# Reading a nanobody interface, swap by swap

The target is a YCII-related domain-containing protein from Actinomarinicola tropica: MYLVTLEITDPTHAGAHAPGHAAWIDRGVEDGVFLLVGSVPGRGGAILARRTSEATLSARVHQDPFVAHGVATPTITEIVPSRIHPELAAAVGR

The starting binder is a nanobody: QVQLQESGGGLVQPGGSLRLSCAASGDFSSSTIVGWYRQAPGHQRELVAVKISEDRATYTESVKGRFTISRDNARKMVYLQMNSLKPEDTAVYYCNAKVSRRRGRTIKFKAYWGQGTQVTVSS

A model of the two together, with the target as the first chain:
Amino acid sequence: MYLVTLEITDPTHAGAHAPGHAAWIDRGVEDGVFLLVGSVPGRGGAILARRTSEATLSARVHQDPFVAHGVATPTITEIVPSRIHPELAAAVGR
Amino acid sequence: QVQLQESGGGLVQPGGSLRLSCAASGDFSSSTIVGWYRQAPGHQRELVAVKISEDRATYTESVKGRFTISRDNARKMVYLQMNSLKPEDTAVYYCNAKVSRRRGRTIKFKAYWGQGTQVTVSS
């Protein structure tokens, strides 16, 4: 499982790329890879991703118009779950 | 570390073609994300093309159907084929590489840039 952070590093053209960014999010959710997508106020976005390899996720993240156009800078951190709330157990990709 | 060197720029008439090359050295691999950017005088640097995977690339709207990004991993080369060139394409073109850096379970990406190659399209 992975945590993707998207730090806003150059917001100059964020408005122009916001529709494509939203569509990219929707595809990740539809594909069953993005479990949770949200904002971190004052910093950017965060994504909890599953059922993907690190290489596949890296390629997916770079398709984000915010990343491709330099609006956001990504970081990918692997999470190895040690405790999972029962309501999330099936969703985390058991 | 990655070093990038562009070549293949020059003067061309409208409707002409050029092929830009970017030679990479250092930590360049098949997982490296490569792209081309351009900057005209008095403008900000803008994305032209990004090669995301072997089968996928993203292009800015103004160059779709005219420009093609490709790469040769064995030779550590990145290319931009530019067809049907217009005066609006006049700019310095920069090769870009984003290399993954692992620290434990965290991956960050570091961007590297070439020095640029001039493309001039005029009648």
């Amino acid at each position: 499982m992975y945590l993707v952070t998207l730090e806003i590093t150059d917001p100059t053209h964020a408005g122009a790329h916001a529709p494509g960014h939203a569509a990219w999010i929707d595809r990740g959710v539809e594909d069953g890879v993005f479990l949770l997508v949200g904002s971190v106020p004052g910093r950017g976005g965060a994504i909890l991703a599953r059922r993907t390899s690190e290489a596949t996720l890296s390629a997916r993240v770079h398709q984000d118009p915010f990343v491709a156009h330099g609006v956001a800078t990504p970081t990918i951190t692997e999470i190895v779950p040690s405790r999972i709330h029962p309501e999330l157990a099936a969703a985390v990709g058991r | 570390q990655v070093q990038l060197q562009e070549s293949g720029g020059g003067l061309v008439q409208p409707g002409g073609s050029l092929r830009l090359s970017c030679a990479a050295s250092g930590d360049f691999s098949s997982s490296t994300i490569v792209g081309w950017y351009r900057q005209a005088p008095g403008h900000q640097r803008e994305l032209v093309a990004v090669k995301i995977s072997e089968d996928r690339a993203t292009y800015t709207e103004s160059v779709k159907g005219r420009f093609t990004i490709s790469r040769d991993n064995a030779r550590k080369m990145v290319y931009l084929q530019m067809n049907s060139l217009k005066p609006e394409d006049t700019a310095v073109y920069y090769c870009n590489a984003k290399v993954s850096r692992r620290r434990g379970r965290t991956i960050k990406f570091k961007a590297y840039w070439g020095q640029g190659t001039q493309v001039t399209v005029s009648s």

The site spans helical target residues, including Glu54, His62 and Gln63, and a stretch of strand from Pro74 to Glu78. The binder's CDR3 loop runs along that strand, while CDR1, CDR2 and the framework mostly meet the helices. Numbering is sequential along each chain and follows no antibody scheme.

All structures and binding effects here are computed, and none has been measured. Each candidate is made from, and compared with, the best design so far.

## Phe109 to Leu

The binder's Phe109, in CDR3, rests against the target's His62, Pro74 and Ile76. Does binding go up, go down or stay flat with leucine there?

Prediction: Down, sharply. The candidate has no reliable placement on the target. Leucine is hydrophobic too, but probably lacks the broad, flat face needed to span this patch between helix and strand.

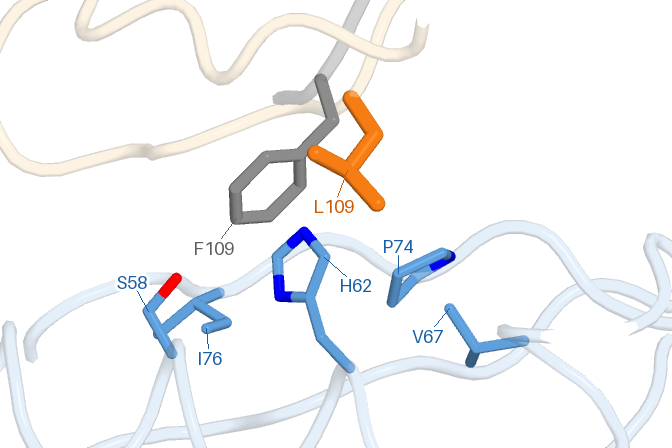
Phe109 to Leu near the target's His62, Pro74 and Ile76, with the old side chain in gray, the new one in orange and target residues in blue. The close-ups each come from a single predicted structure, whose polar contacts are dashed; a bond that most other predictions lack is treated as absent in the text.

## Arg102 to Lys and Phe109 to Leu

The same leucine swap comes with a change at the binder's Arg102, a CDR3 residue that forms a salt bridge with the target's Glu54. Does the pair affect binding?

Prediction: It seems to: binding weakens greatly. Again the pose is uncertain. Lysine keeps the positive charge, but leucine alone has a similar effect, so little can be learned about the lysine.

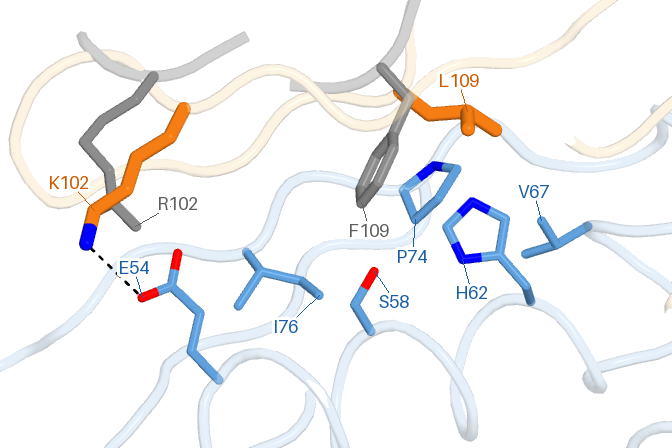
Arg102 to Lys and Phe109 to Leu, with the target's Glu54, His62, Pro74 and Ile76.

## Phe109 to Gln

Polar glutamine replaces the binder's ring against the target's His62, Pro74 and Ile76. Tighter or looser binding?

Prediction: Much looser. No dependable complex emerges. A flexible amide is probably a poor cover for the nonpolar surfaces of proline and isoleucine.

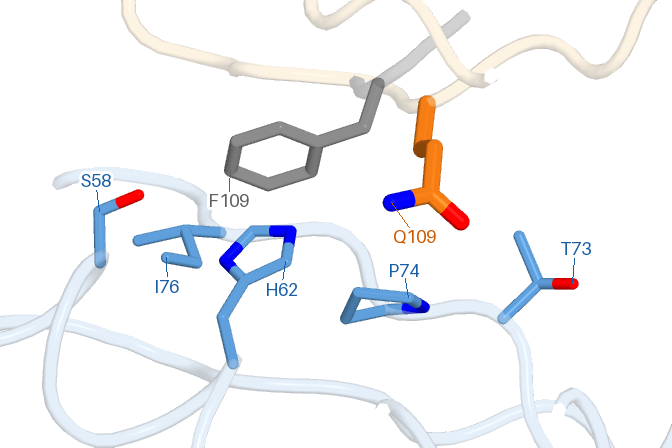
Phe109 to Gln beside the target's His62, Pro74 and Ile76.

## Arg102 to Ser

Small, neutral serine replaces the binder's arginine that pairs with the target's Glu54. This candidate and the starting design bind about equally: true or false?

Prediction: True, about equally. Ser102 makes no lasting contact, so the salt bridge appears dispensable, perhaps because water competes well for both charges. The starting design remains the best so far.

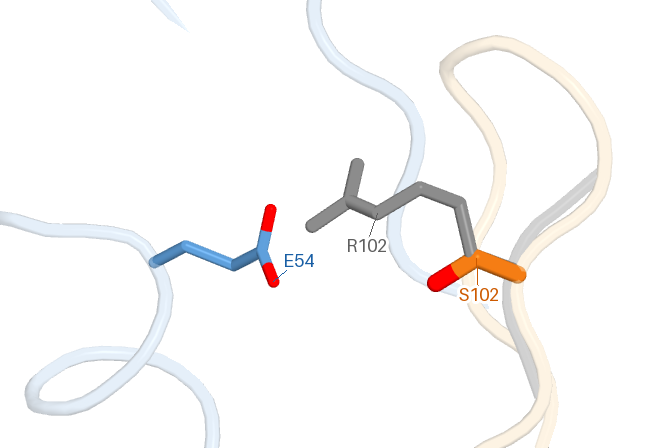
Arg102 to Ser, with the target's Glu54.

## Arg56 to Ala and Phe109 to Trp

The binder's Arg56, in CDR2, leans on the target's Gln63, while Phe109 covers the patch at His62, Pro74 and Ile76. Is binding lower or higher after both swaps?

Prediction: Higher. Ala56 has no steady hold on the target, while Trp109 keeps the phenylalanine's partners and also reaches the target's Ser58. The larger ring plausibly fills the patch better, though removing the arginine could also contribute. Both swaps carry forward.

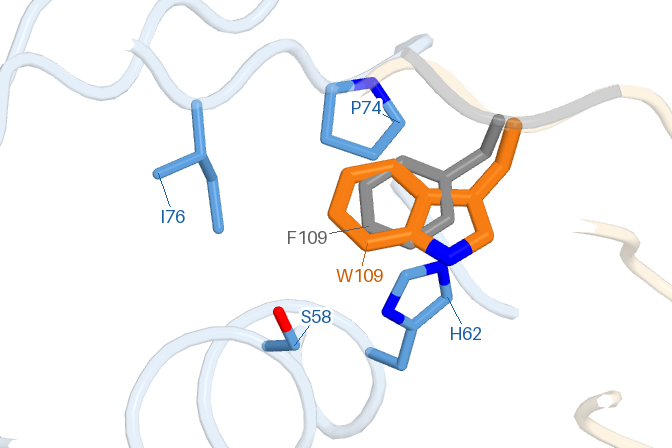
Phe109 to Trp among the target's Ser58, His62, Pro74 and Ile76.

## Ile107 to Thr

In CDR3, the binder's Ile107 lies against the target's Glu54 and makes a backbone hydrogen bond with its Ile76. Up, down or flat: what does threonine do to binding?

Prediction: Down. Thr107 keeps the backbone bond and forms a hydrogen bond to Glu54. That polar contact probably fails to repay the loss of isoleucine's nonpolar bulk, so Ile107 stays.

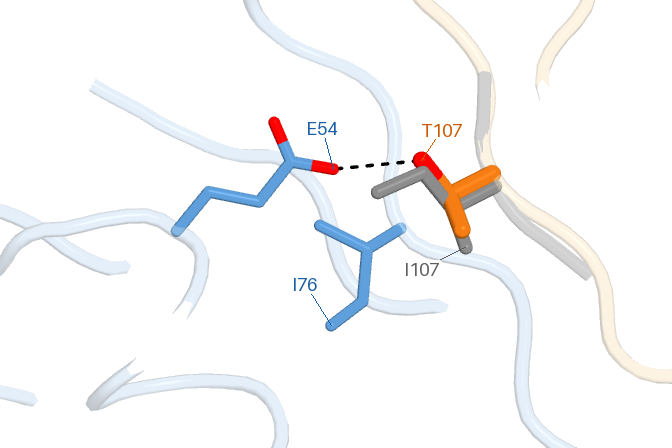
Ile107 to Thr, with the target's Glu54 and Ile76.

## Trp109 to Leu

The binder's Trp109 touches the target's Ser58, His62, Pro74 and Ile76. Does replacing it with leucine affect binding?

Prediction: It seems to: binding becomes far weaker. The binder cannot be placed with confidence. Leucine fares poorly whether residue 56 is arginine or alanine, which suggests that this patch needs an aromatic ring.

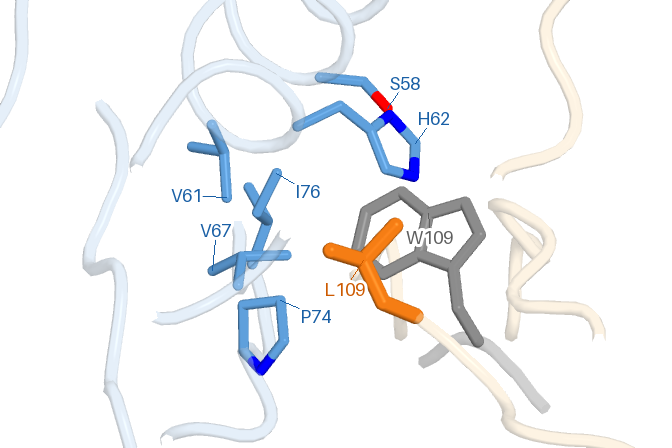
Trp109 to Leu near the target's Ser58, His62, Pro74 and Ile76.

## Ile33 to Pro

The binder's Ile33, in CDR1, sits against the target's His62. Is binding tighter or looser with proline?

Prediction: Neither, really. Pro33 still meets His62, and its nonpolar ring seems an adequate substitute despite the restriction it places on the backbone. With no clear gain, isoleucine is kept.

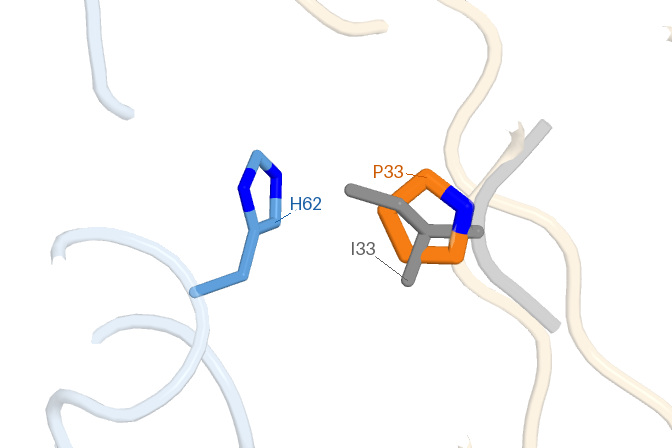
Ile33 to Pro beside the target's His62.

## Arg105 to Ile

The binder's Arg105, in CDR3, lies along the target's Glu78, forming a salt bridge and a backbone hydrogen bond with it. True or false: a candidate with isoleucine here binds about as well as the best design so far?

Prediction: False; it binds far worse. Ile105 preserves the backbone bond and touches the target's Thr77, but loses both the charge pairing and the packing with Glu78. Unlike Arg102, this arginine seems important, perhaps because it reinforces the pairing between CDR3 and the target strand.

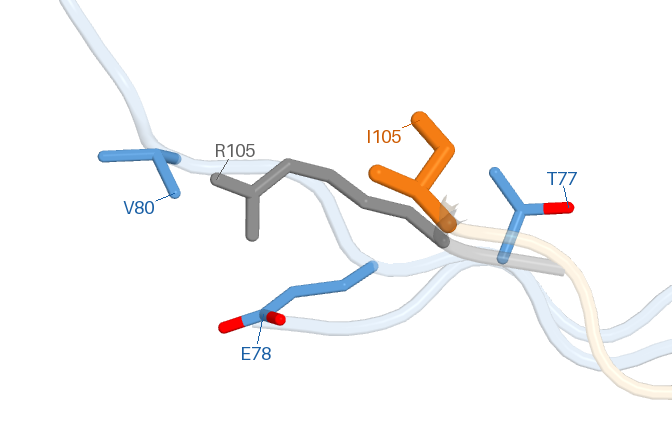
Arg105 to Ile, with the target's Thr77, Glu78 and Val80.

## Ala57 to Thr

The binder's Ala57, in CDR2, makes no steady contact with the target. Does threonine leave binding lower or higher?

Prediction: Higher. Thr57 also stays clear of the target, so contacts do not explain the gain. Threonine favors extended backbones and might steady this part of the binder. The swap joins the best design so far.

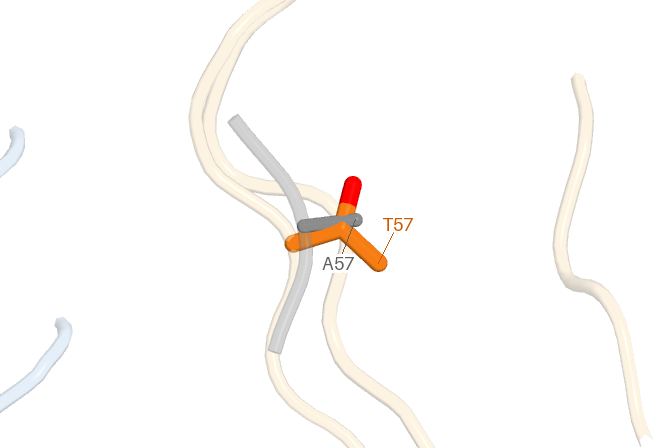
Ala57 to Thr, with no target residue near enough to be drawn.

## Thr106 to Gly

The binder's Thr106, in CDR3, forms a hydrogen bond with the target's Thr77. Does glycine send binding up, send it down or leave it flat?

Prediction: Down, by a lot. Gly106 only grazes the target's Ile76 and Thr77, and the neighboring Arg105 loses its salt bridge to the target's Glu78. Glycine's flexibility may loosen this whole segment.

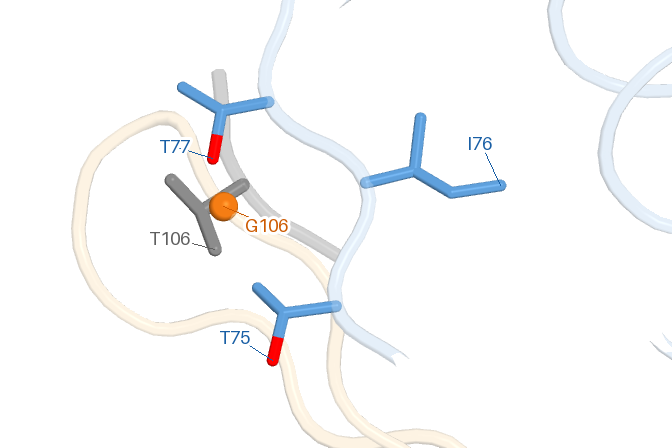
Thr106 to Gly along the target's Thr75, Ile76 and Thr77.

## Arg102 to Asn and Trp109 to Phe

The binder's Arg102 pairs with the target's Glu54, and Trp109 covers the patch from Ser58 and His62 to Pro74 and Ile76. Do asparagine and a return to phenylalanine change binding?

Prediction: They seem to: binding weakens markedly. Asn102 scarcely reaches Glu54, and Phe109 misses Ser58 while keeping the ring's other partners. Since serine is tolerated at 102, the smaller ring is a reasonable suspect, but this candidate cannot separate the two effects.

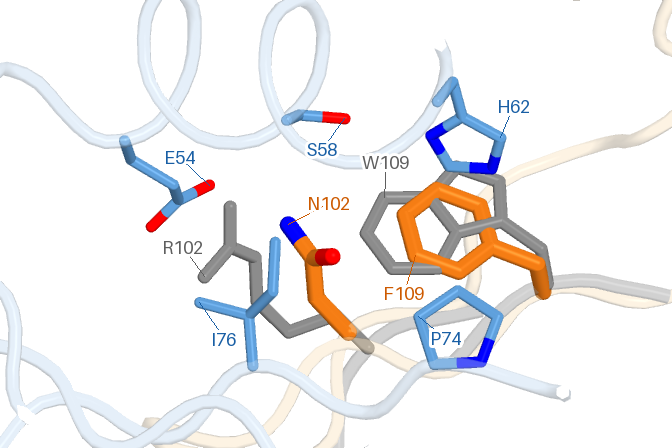
Arg102 to Asn and Trp109 to Phe, with the target's Glu54, Ser58, His62, Pro74 and Ile76.

## Thr58 to Asn and Thr106 to Lys

The binder's Thr58, in CDR2, has no regular partner on the target, while Thr106 bonds to the target's Thr77. Tighter or looser after both swaps?

Prediction: Neither, really. Asn58 brushes the target's Gln63, and Lys106 trades the hydrogen bond for packing against the target's Thr75. Unless the swaps offset each other, that bond is replaceable, which fits the idea that glycine's problem is flexibility. Neither swap is kept.

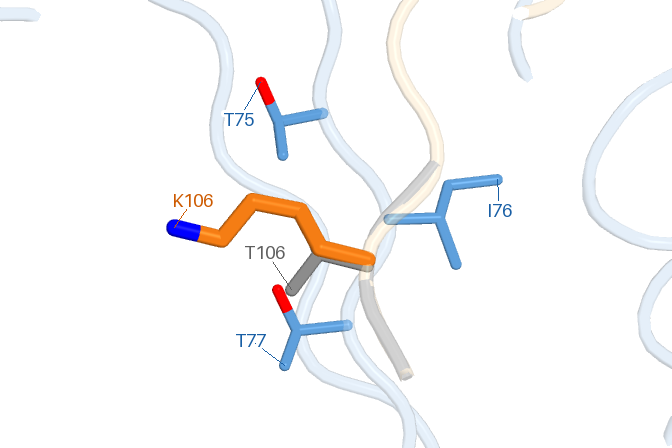
Thr106 to Lys beside the target's Thr75, Ile76 and Thr77.

## Arg102 to Trp and Thr106 to Ser

These swaps alter the binder's partners for the target's Glu54 and Thr77, respectively. The candidate binds about as well as the best design so far: true or false?

Prediction: False; it binds much worse. Its position on the target is too uncertain to read contacts from. Tryptophan may be too bulky at 102, or serine may support the extended backbone less well than threonine, and neither is tried alone.

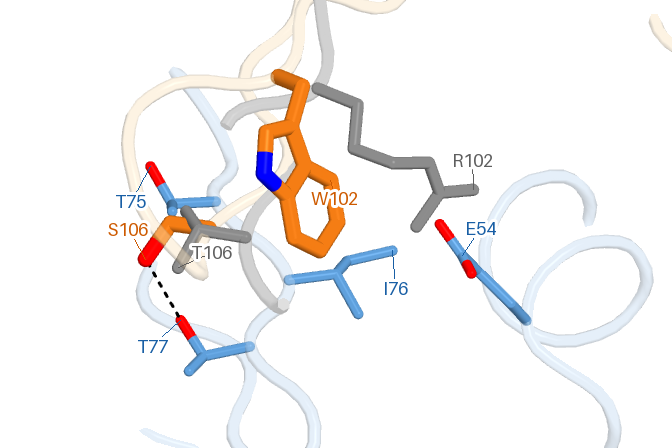
Arg102 to Trp and Thr106 to Ser, with the target's Glu54, Thr75, Ile76 and Thr77.

## Ile33 to Val

Valine shortens the binder's Ile33, which touches the target's His62, by a single carbon. Is binding then lower or higher?

Prediction: Lower. Val33 still touches His62, so the contacts do not account for the drop. Proline is also small yet tolerated, suggesting that exact shape matters more than size. Ile33 stays.

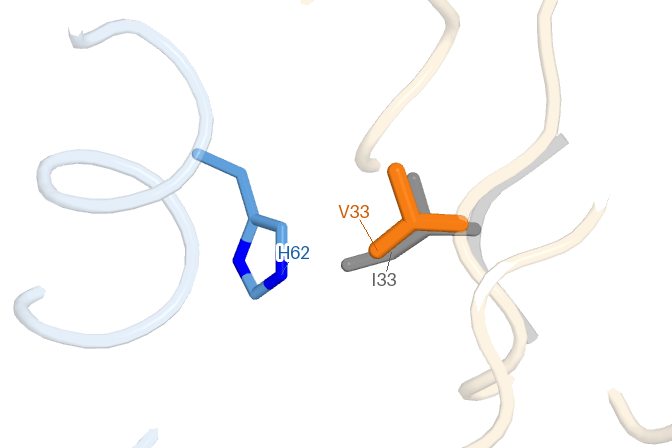
Ile33 to Val beside the target's His62.

## Trp109 to Val

Valine takes the place of the binder's tryptophan against the target's Ser58, His62, Pro74 and Ile76. Up, down or flat?

Prediction: Down, steeply. No trustworthy binding arrangement is found. Like leucine and glutamine, valine has no ring, and it is probably too short to bridge helix and strand.

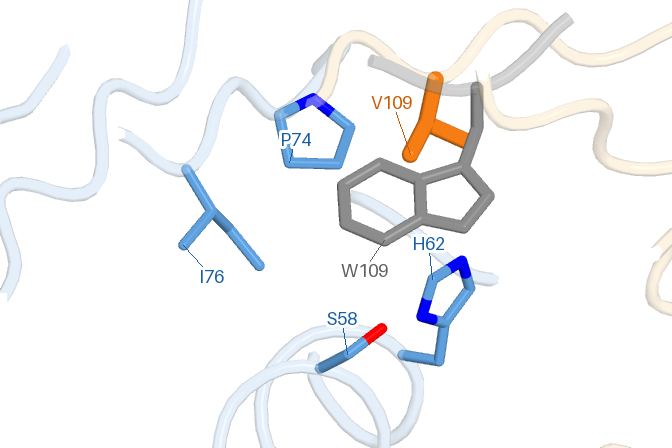
Trp109 to Val near the target's Ser58, His62, Pro74 and Ile76.

## Thr58 to Ile

The binder's Thr58 makes no consistent contact with the target. Does isoleucine there affect binding?

Prediction: It seems to: binding improves. Ile58 lightly touches the target's His62, Gln63 and Ala68. It may extend the nonpolar edge of the interface, though such faint contacts are only a tentative explanation. The swap is kept.

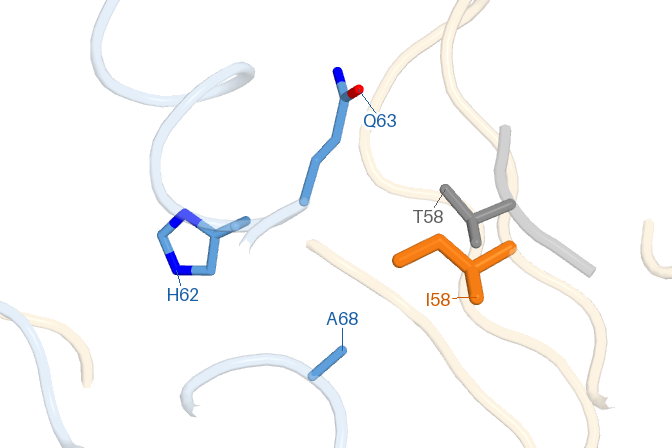
Thr58 to Ile, with the target's His62, Gln63 and Ala68.

## What this target wants

The best design overall carries Arg56 to Ala, Ala57 to Thr, Thr58 to Ile and Phe109 to Trp. It has a confidently modelled interface and is predicted to bind far better than the start.

Its sequence is: QVQLQESGGGLVQPGGSLRLSCAASGDFSSSTIVGWYRQAPGHQRELVAVKISEDATIYTESVKGRFTISRDNARKMVYLQMNSLKPEDTAVYYCNAKVSRRRGRTIKWKAYWGQGTQVTVSS

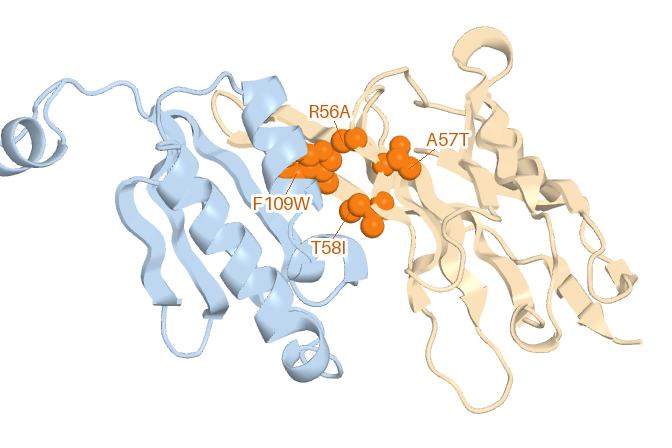
The final complex, with the target in pale blue, the binder in pale orange and side chains that differ from the start as orange spheres.

The predictions favor a large aromatic side chain at binder position 109, with tryptophan covering the target's Ser58, His62, Pro74 and Ile76. They also favor a CDR3 paired with the target strand: arginine at 105 for the target's Glu78, threonine or possibly lysine at 106, and nonpolar isoleucine at 107. The salt bridge from binder position 102 appears optional.

Facing the helices, the predictions favor isoleucine or proline at binder position 33 and isoleucine at 58, with threonine at 57 probably helping indirectly. The binder's Tyr37, Gln44, Leu47, Ile52 and Lys108 also touch the target, but are never varied, so their preferences are unknown.

The swaps to avoid, on these predictions, are leucine, valine or glutamine at binder position 109, isoleucine at 105, glycine at 106, threonine at 107 and valine at 33.